Residue swaps in a minibinder against a bacterial universal stress protein

Target, a bacterial universal stress protein: MLDFRLILSPIDFSESSYRALRTADELARRYNADLHVLHVVPPVPLVELPPASGGASFDVKQYETELMKSYQQSLDEAIKKFVKPDIRVTKHLEMGDPAHEIVLVAEKIKPDVIVIATHGRTGLKRFLFGSVAEAVVRRSPCAVLTIPAH

Starting binder: SKFYYNLLKKHPNAQPFLLRDSDDPGEITGAIAIYKDGDEYYLTIIPQEGQEPVPFSDETIKALEKKLSEKFGAPVKVTRDPKDPNRYKVEV

This is the structural model for those sequences.
Amino acid sequence: MLDFRLILSPIDFSESSYRALRTADELARRYNADLHVLHVVPPVPLVELPPASGGASFDVKQYETELMKSYQQSLDEAIKKFVKPDIRVTKHLEMGDPAHEIVLVAEKIKPDVIVIATHGRTGLKRFLFGSVAEAVVRRSPCAVLTIPAH
Amino acid sequence: SKFYYNLLKKHPNAQPFLLRDSDDPGEITGAIAIYKDGDEYYLTIIPQEGQEPVPFSDETIKALEKKLSEKFGAPVKVTRDPKDPNRYKVEV
């Protein structure tokens, strides 16, 4: 018999991840569970190009700070939009490989279940079933509930 | 800065990239984001606070087309947006 007291819901701000978050919210209400919402910021890829027009250096630390602040704000808005206000919510924002960081957070907080979408962001990213979700299912220390995109 | 927050709010699929000088591999020279809006792809220069972004030269645009074509595995064209000197249309 499953007894959900702590639920981990990783999101990447895609519509499929929001469907997973809504499911996690419903489970948290049904079982009176704590809900942990996690976003992992992947490493920013590099492109080698000739300099645009001059030698002005780029402040990488300022960029990373602004990036993390922007994702923190996006995470706050997602919770406000998709999680009912009576749910006990804890936010997590990590940087690194998404599947690896999801597993590390799960090892630390010991959720009873991870609720994760099978698909990630659309557009330029190729988030197919078996990318992040497959690695999480294989490596998870706990039960994983996968939510299909369609 | 509000620029990056507003970009992600409107285009949550935006993919950022850091630009590294090909002649000095330890030097990061800028940042861009590529996003889809409807059926079209766009590239925008991410400004830093206190600095005005410098539009890409034609030579930089051609180099960018080459690198993006390699990433997408298909020919890519990058053209200037006449209404925003820091934005480019990306055609695959």

All structures and binding effects described here were computed, not measured.

1. The first mutant combined Tyr4→Trp, Ala14→Gln and Ala31→Glu, and its predicted binding was far weaker than that of the starting template. No reliable bound arrangement emerged. Tyr4, in the binder's first helix, had rested on target Leu67, and Ala14 had only grazed target Arg121. Ala31, in the second strand, had lain against target Phe58 and Tyr63, where a charge would plausibly be costly, although no swap was isolated.

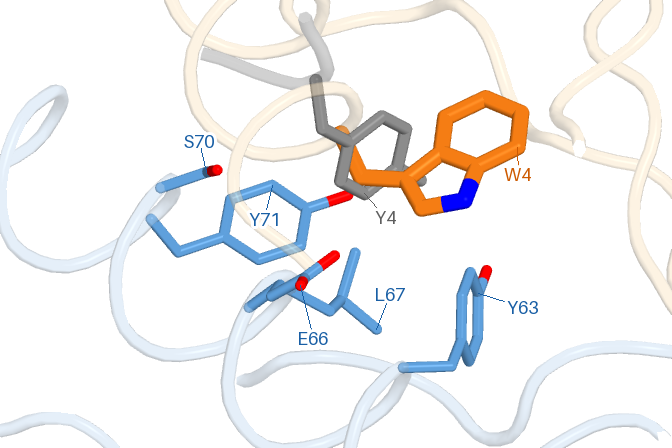
Tyr4→Trp laid onto the starting pose near target Tyr63, Leu67 and Tyr71, with the old side chain gray, the new one orange and target residues blue. Each close-up shows one of several predicted models, with close polar atoms joined by dashes; some don't hold up in repeat predictions, and the text doesn't count them.

2. Lys9→Arg and Gln51→Phe made for an essentially unchanged binder in the prediction. In the first helix, Arg9 turned a marginal contact with target Glu77 into a salt bridge, to no evident benefit. Loop residue Gln51 had brushed target Ser57, and Phe51 found no lasting partner.

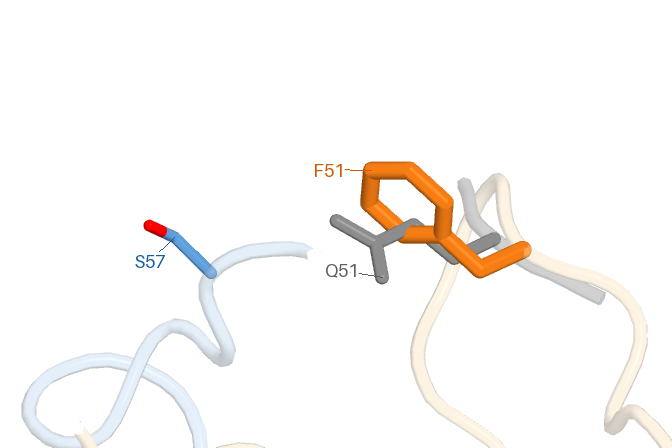
Gln51→Phe beside target Ser57.

3. Upon Leu8→Arg, Ile28→Met and Ala63→Gly, the modelled complex formed about as readily. Arg8 stayed against target Tyr71 and hydrogen-bonded to Ser70 and Ser74. In a binder loop, Met28 kept isoleucine's contacts with target Phe58 and Val60, reached Leu46 and made a backbone bond to Phe58. Gly63, in the second helix, lost target Pro50, so gains and losses may have cancelled.

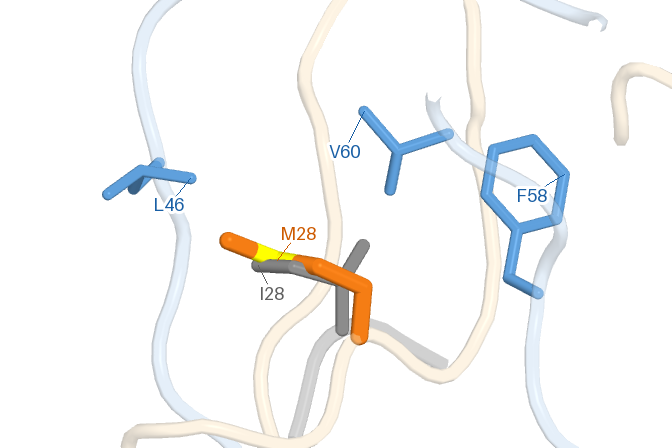
Ile28→Met with target Leu46, Phe58 and Val60.

4. Pro25→Asn with Gly30→Pro greatly weakened predicted binding. Loop position 25 had no persistent target contact either way, and position 30 remained at the fringe of target Phe58, but neighbouring Ala31 lost target Tyr63. Proline restricts the backbone and lacks an amide hydrogen, so it may have distorted the second strand.

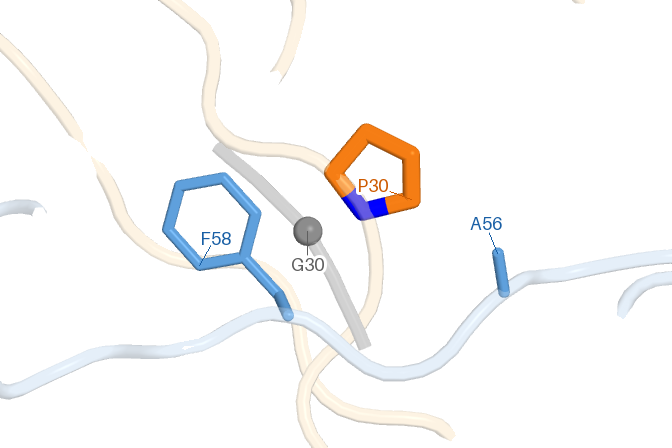
Gly30→Pro near target Ala56 and Phe58.

5. With Lys9→Val, Leu18→Phe and Lys67→Met, the computed effect on binding was negligible. Position 18, in the binder's first strand, kept its backbone hydrogen bonds to target Pro45 and Val47, while the ring exchanged Leu46 for Phe58 and Val60. This nonpolar site apparently accepted a larger residue. Met67, in the second helix, met target Val47 as lysine had, and Val9 made no stable contact.

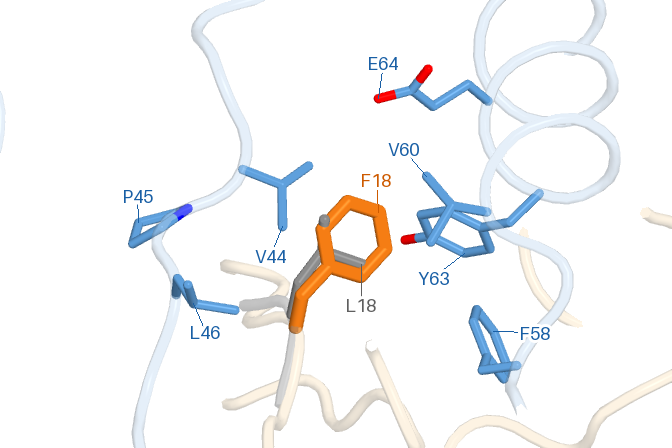
Leu18→Phe among target Val44, Phe58, Val60 and Tyr63.

6. The next mutant carried Tyr4→Leu, Lys9→Leu and Asn13→Glu, and was predicted to bind more strongly than the template. Whereas Tyr4 had rested on target Leu67 alone, Leu4 also engaged Tyr63 and Glu66. Leu9 lay against target Gln73, with a backbone hydrogen bond involving Ser70, and loop residue Glu13 gained one involving target Lys125. Leucine favors helices and may have seated the first helix more closely, though the credit could not be divided. This mutant became the template.

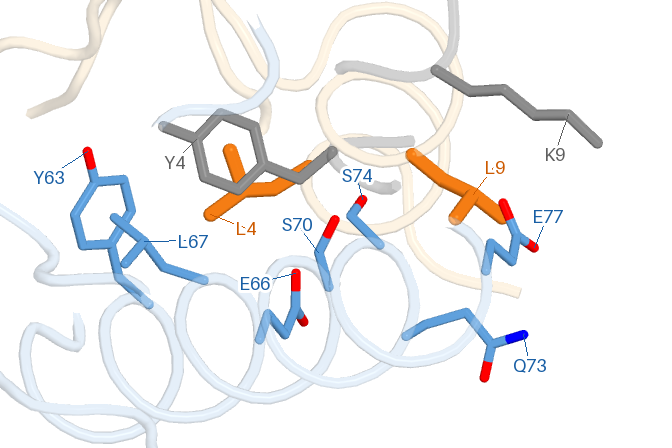
Tyr4→Leu and Lys9→Leu along target Tyr63, Glu66, Leu67, Ser70 and Gln73.

7. Pro16→Tyr, Leu18→His and Ile28→Ala made for a worse predicted binder. In the first strand, position 16 moved from target Val44 to Leu67, and His18 kept its backbone pairing but lost Leu46 and Phe58. Ala28 scarcely reached target Phe58 and Val60. Reduced nonpolar burial was a likely cause, and the template was retained.

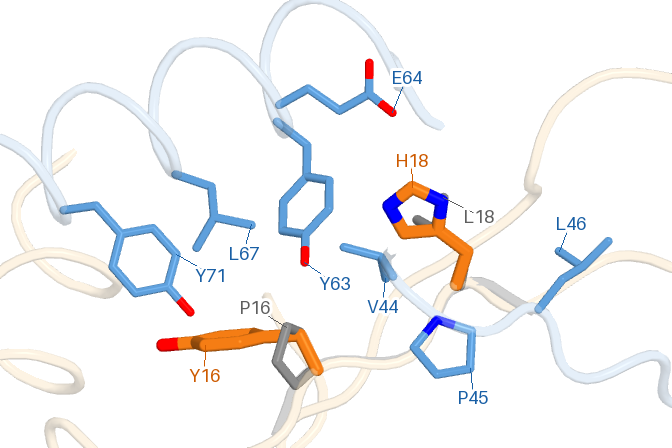
Leu18→His and Pro16→Tyr near target Val44, Leu46, Tyr63 and Leu67.

8. Upon Arg20→Leu, Glu27→Ile and Val92→Asp, the complex was expected to form about as readily. Leu20 gave up the salt bridge to target Glu48, but touched Leu46 and preserved the first strand's backbone bonds to Val47 and Leu49, suggesting that the pairing mattered more than the charge. Loop residue Ile27 lost a hydrogen bond to target Ser57, and terminal Asp92 kept target Leu124 but not Phe127.

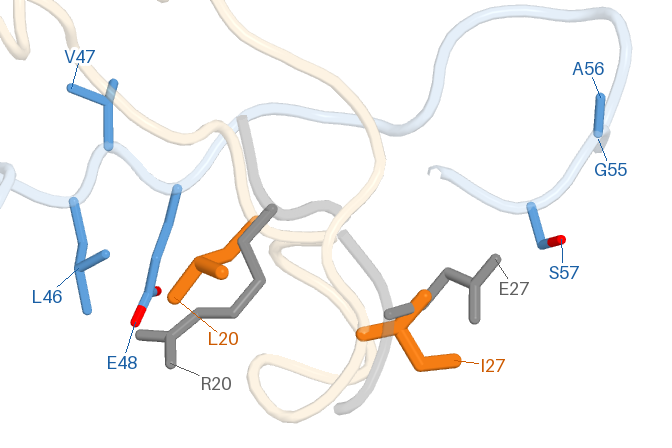
Arg20→Leu and Glu27→Ile near target Leu46, Glu48 and Ser57.

9. Lys2→Glu, Gly30→Tyr and Leu64→Tyr sharply weakened modelled binding. The local contacts explained little: Glu2 lost a faint contact with target Glu66, Tyr30 skimmed Ser53 instead of Phe58, and Tyr64, in the second helix, still met Leu49. Both mutants replacing Gly30 fared badly, hinting that the strand needed glycine's small size or flexibility, although other swaps accompanied each.

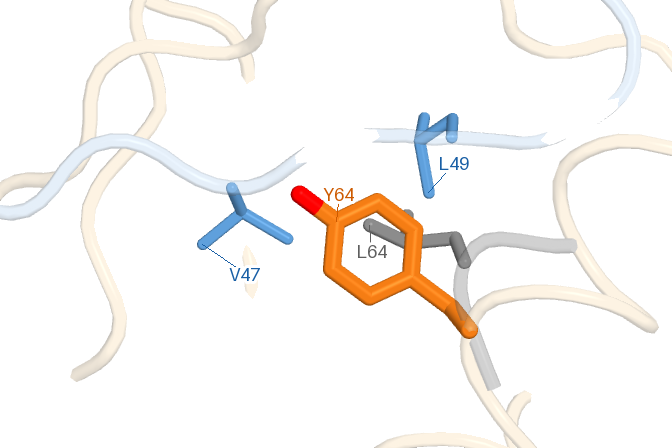
Leu64→Tyr beside target Val47 and Leu49.

10. The effect of Asp21→Asn and Glu27→Ile left predicted binding comparable to the template's. Asn21, ending the first strand, lay against target Pro51 just as aspartate had. Ile27 again forfeited the hydrogen bond to target Ser57, which therefore seemed dispensable.

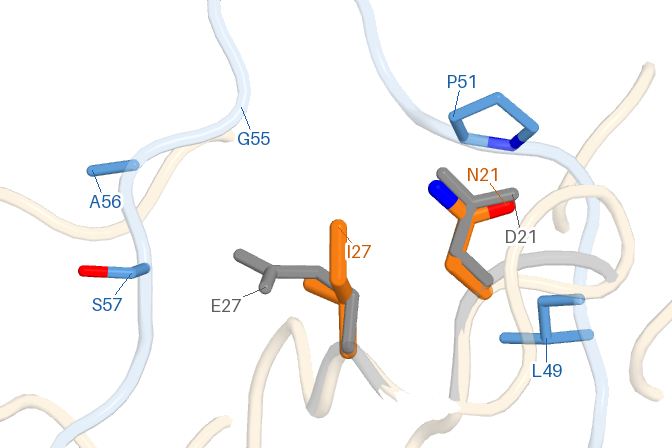
Asp21→Asn and Glu27→Ile near target Pro51 and Ser57.

11. For the mutant with Glu13→Asp, Phe17→Val and Leu18→Ile, computed binding was much weaker than the template's. The shorter Asp13 lost the bond to target Lys125. Phe17 had spanned target Pro45, Val47 and Leu128, whereas valine reached only Val47, and Ile18 lost Phe58. The strand pairing at position 18 survived, so thinner side-chain packing may have been responsible.

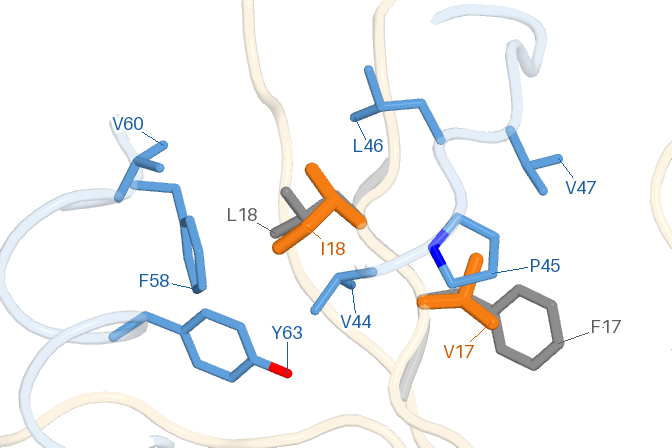
Leu18→Ile and Phe17→Val near target Pro45, Val47, Phe58 and Tyr63.

12. Ile28→Tyr and Lys71→Gln made for a binder predicted to match the template. Like methionine earlier, Tyr28 covered target Leu46, Phe58 and Val60, so extra bulk appeared tolerable but unrewarded. In the second helix, Gln71 kept lysine's hydrogen bond to the backbone of target Leu46 while losing contact with Pro45 and Val47.

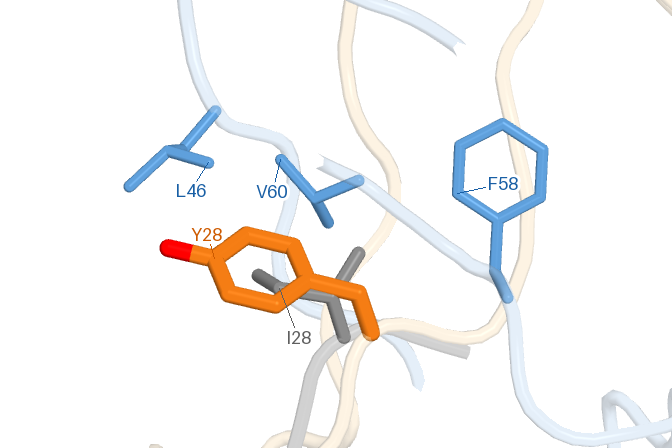
Ile28→Tyr with target Leu46, Phe58 and Val60.

13. Upon Leu4→Lys, Tyr5→Phe and Val92→Ile, the modelled complex formed about as readily. Lys4 lost leucine's contacts, but Phe5 shifted from target Lys69 toward Glu66 and Leu67 while still touching Ser70, perhaps compensating. Ile92 kept target Phe127 but not Leu124. Leu4 was thus apparently not indispensable.

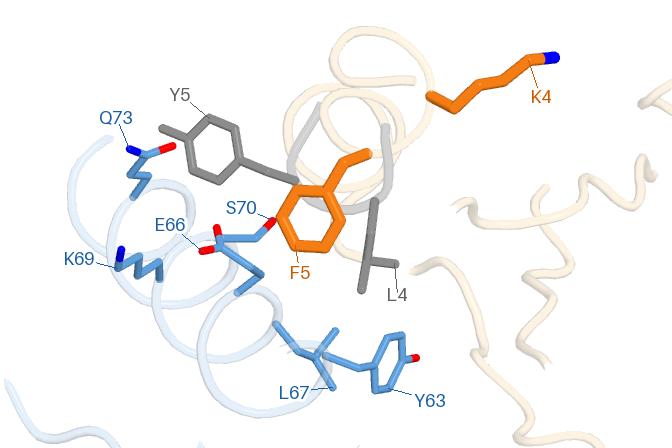
Tyr5→Phe and Leu4→Lys along target Tyr63, Glu66, Leu67, Lys69 and Ser70.

14. Leu18→Ile, Leu19→Tyr and Lys71→Tyr had no appreciable effect on predicted binding. Ile18 again lost target Phe58, and its strand neighbour Tyr19 retained Val47 and Leu49. Tyr71 stayed on target Pro45, trading Val47 and the Leu46 hydrogen bond for Leu128. Since Ile18 was tolerated here, suspicion for the loss in mutant 11 shifted toward Phe17→Val or Glu13→Asp.

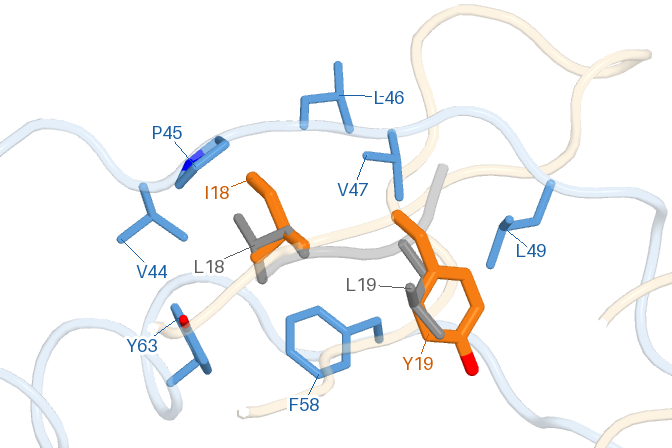
Leu18→Ile and Leu19→Tyr near target Val44, Leu46, Val47 and Leu49.

15. With Arg20→Tyr and Val92→Ser, expected binding remained comparable to the template's. Tyr20 lay along target Leu46, Val47 and Glu48, again keeping the backbone pairing without the salt bridge, although binder Lys67 now formed one with Glu48. Ser92 lost target Phe127 and hardly reached Leu124, suggesting that the terminus contributed little.

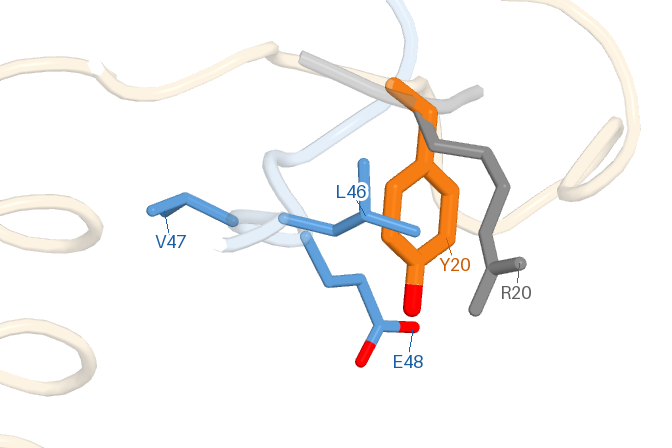
Arg20→Tyr along target Leu46, Val47 and Glu48.

16. The mutant with Lys67→Glu and Lys71→Tyr was predicted to bind more strongly than the template. Glu67 kept target Val47 and also lay against Glu48, a like-charge contact that did not readily explain the gain. Tyr71 again met target Pro45 and Leu128, nonpolar partners suited to a ring, while binder Glu13 lost its bond to target Lys125. Because Tyr71 had brought no net gain in mutant 14, either Glu67 contributed here or the other swaps there had masked a benefit. Both swaps were kept.

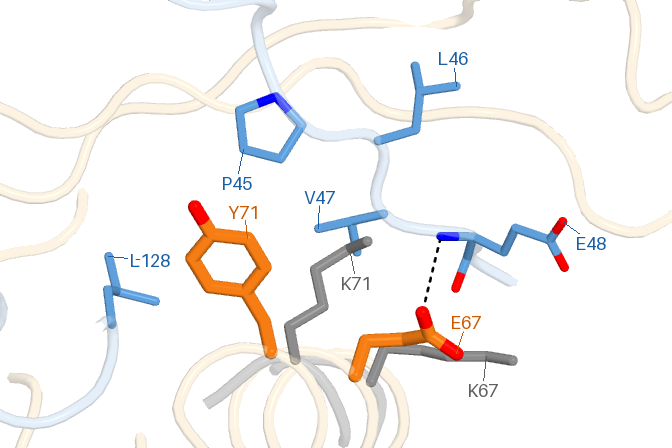
Lys71→Tyr and Lys67→Glu near target Pro45, Val47, Glu48 and Leu128.

Mutant 16 was the best design overall, with a confidently modelled interface and far stronger predicted binding than the start. It carried Tyr4→Leu, Lys9→Leu, Asn13→Glu, Lys67→Glu and Lys71→Tyr.

Final binder: SKFLYNLLLKHPEAQPFLLRDSDDPGEITGAIAIYKDGDEYYLTIIPQEGQEPVPFSDETIKALEKELSEYFGAPVKVTRDPKDPNRYKVEV

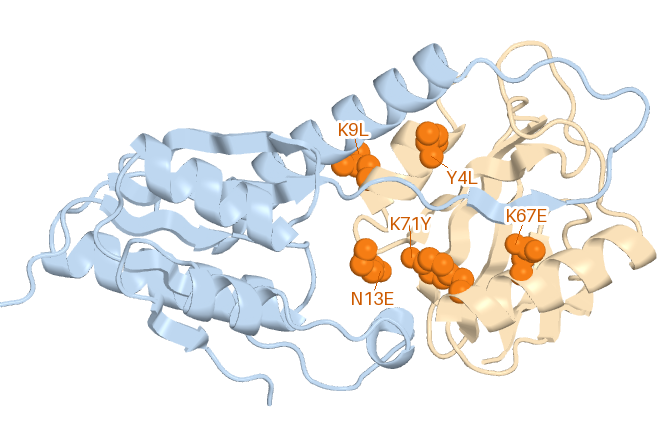
The final complex, with the target pale blue, the binder pale orange and side chains that differ from the start as orange spheres.

The predictions favored a binder whose first strand paired, through residues 18, 20 and 22, with the backbone of target Pro45, Val47 and Leu49. Around this they favored nonpolar side chains: Phe17 over target Pro45 and Val47, a sizeable hydrophobic residue at 18 toward Val44 and Tyr63, and another at 28 on Phe58 and Val60. The best design also set Leu4 and Leu9 against the target helix from Tyr63 to Gln73, and paired Glu67 with Tyr71, whose ring met target Pro45 and Leu128. Binder positions 20, 27 and 92 were permissive, and salt bridges brought no evident advantage. Although no swap was tested alone, the predictions argued against replacing Gly30, charging position 31, placing tryptophan at 4 or histidine at 18, and shrinking Phe17 or Ile28.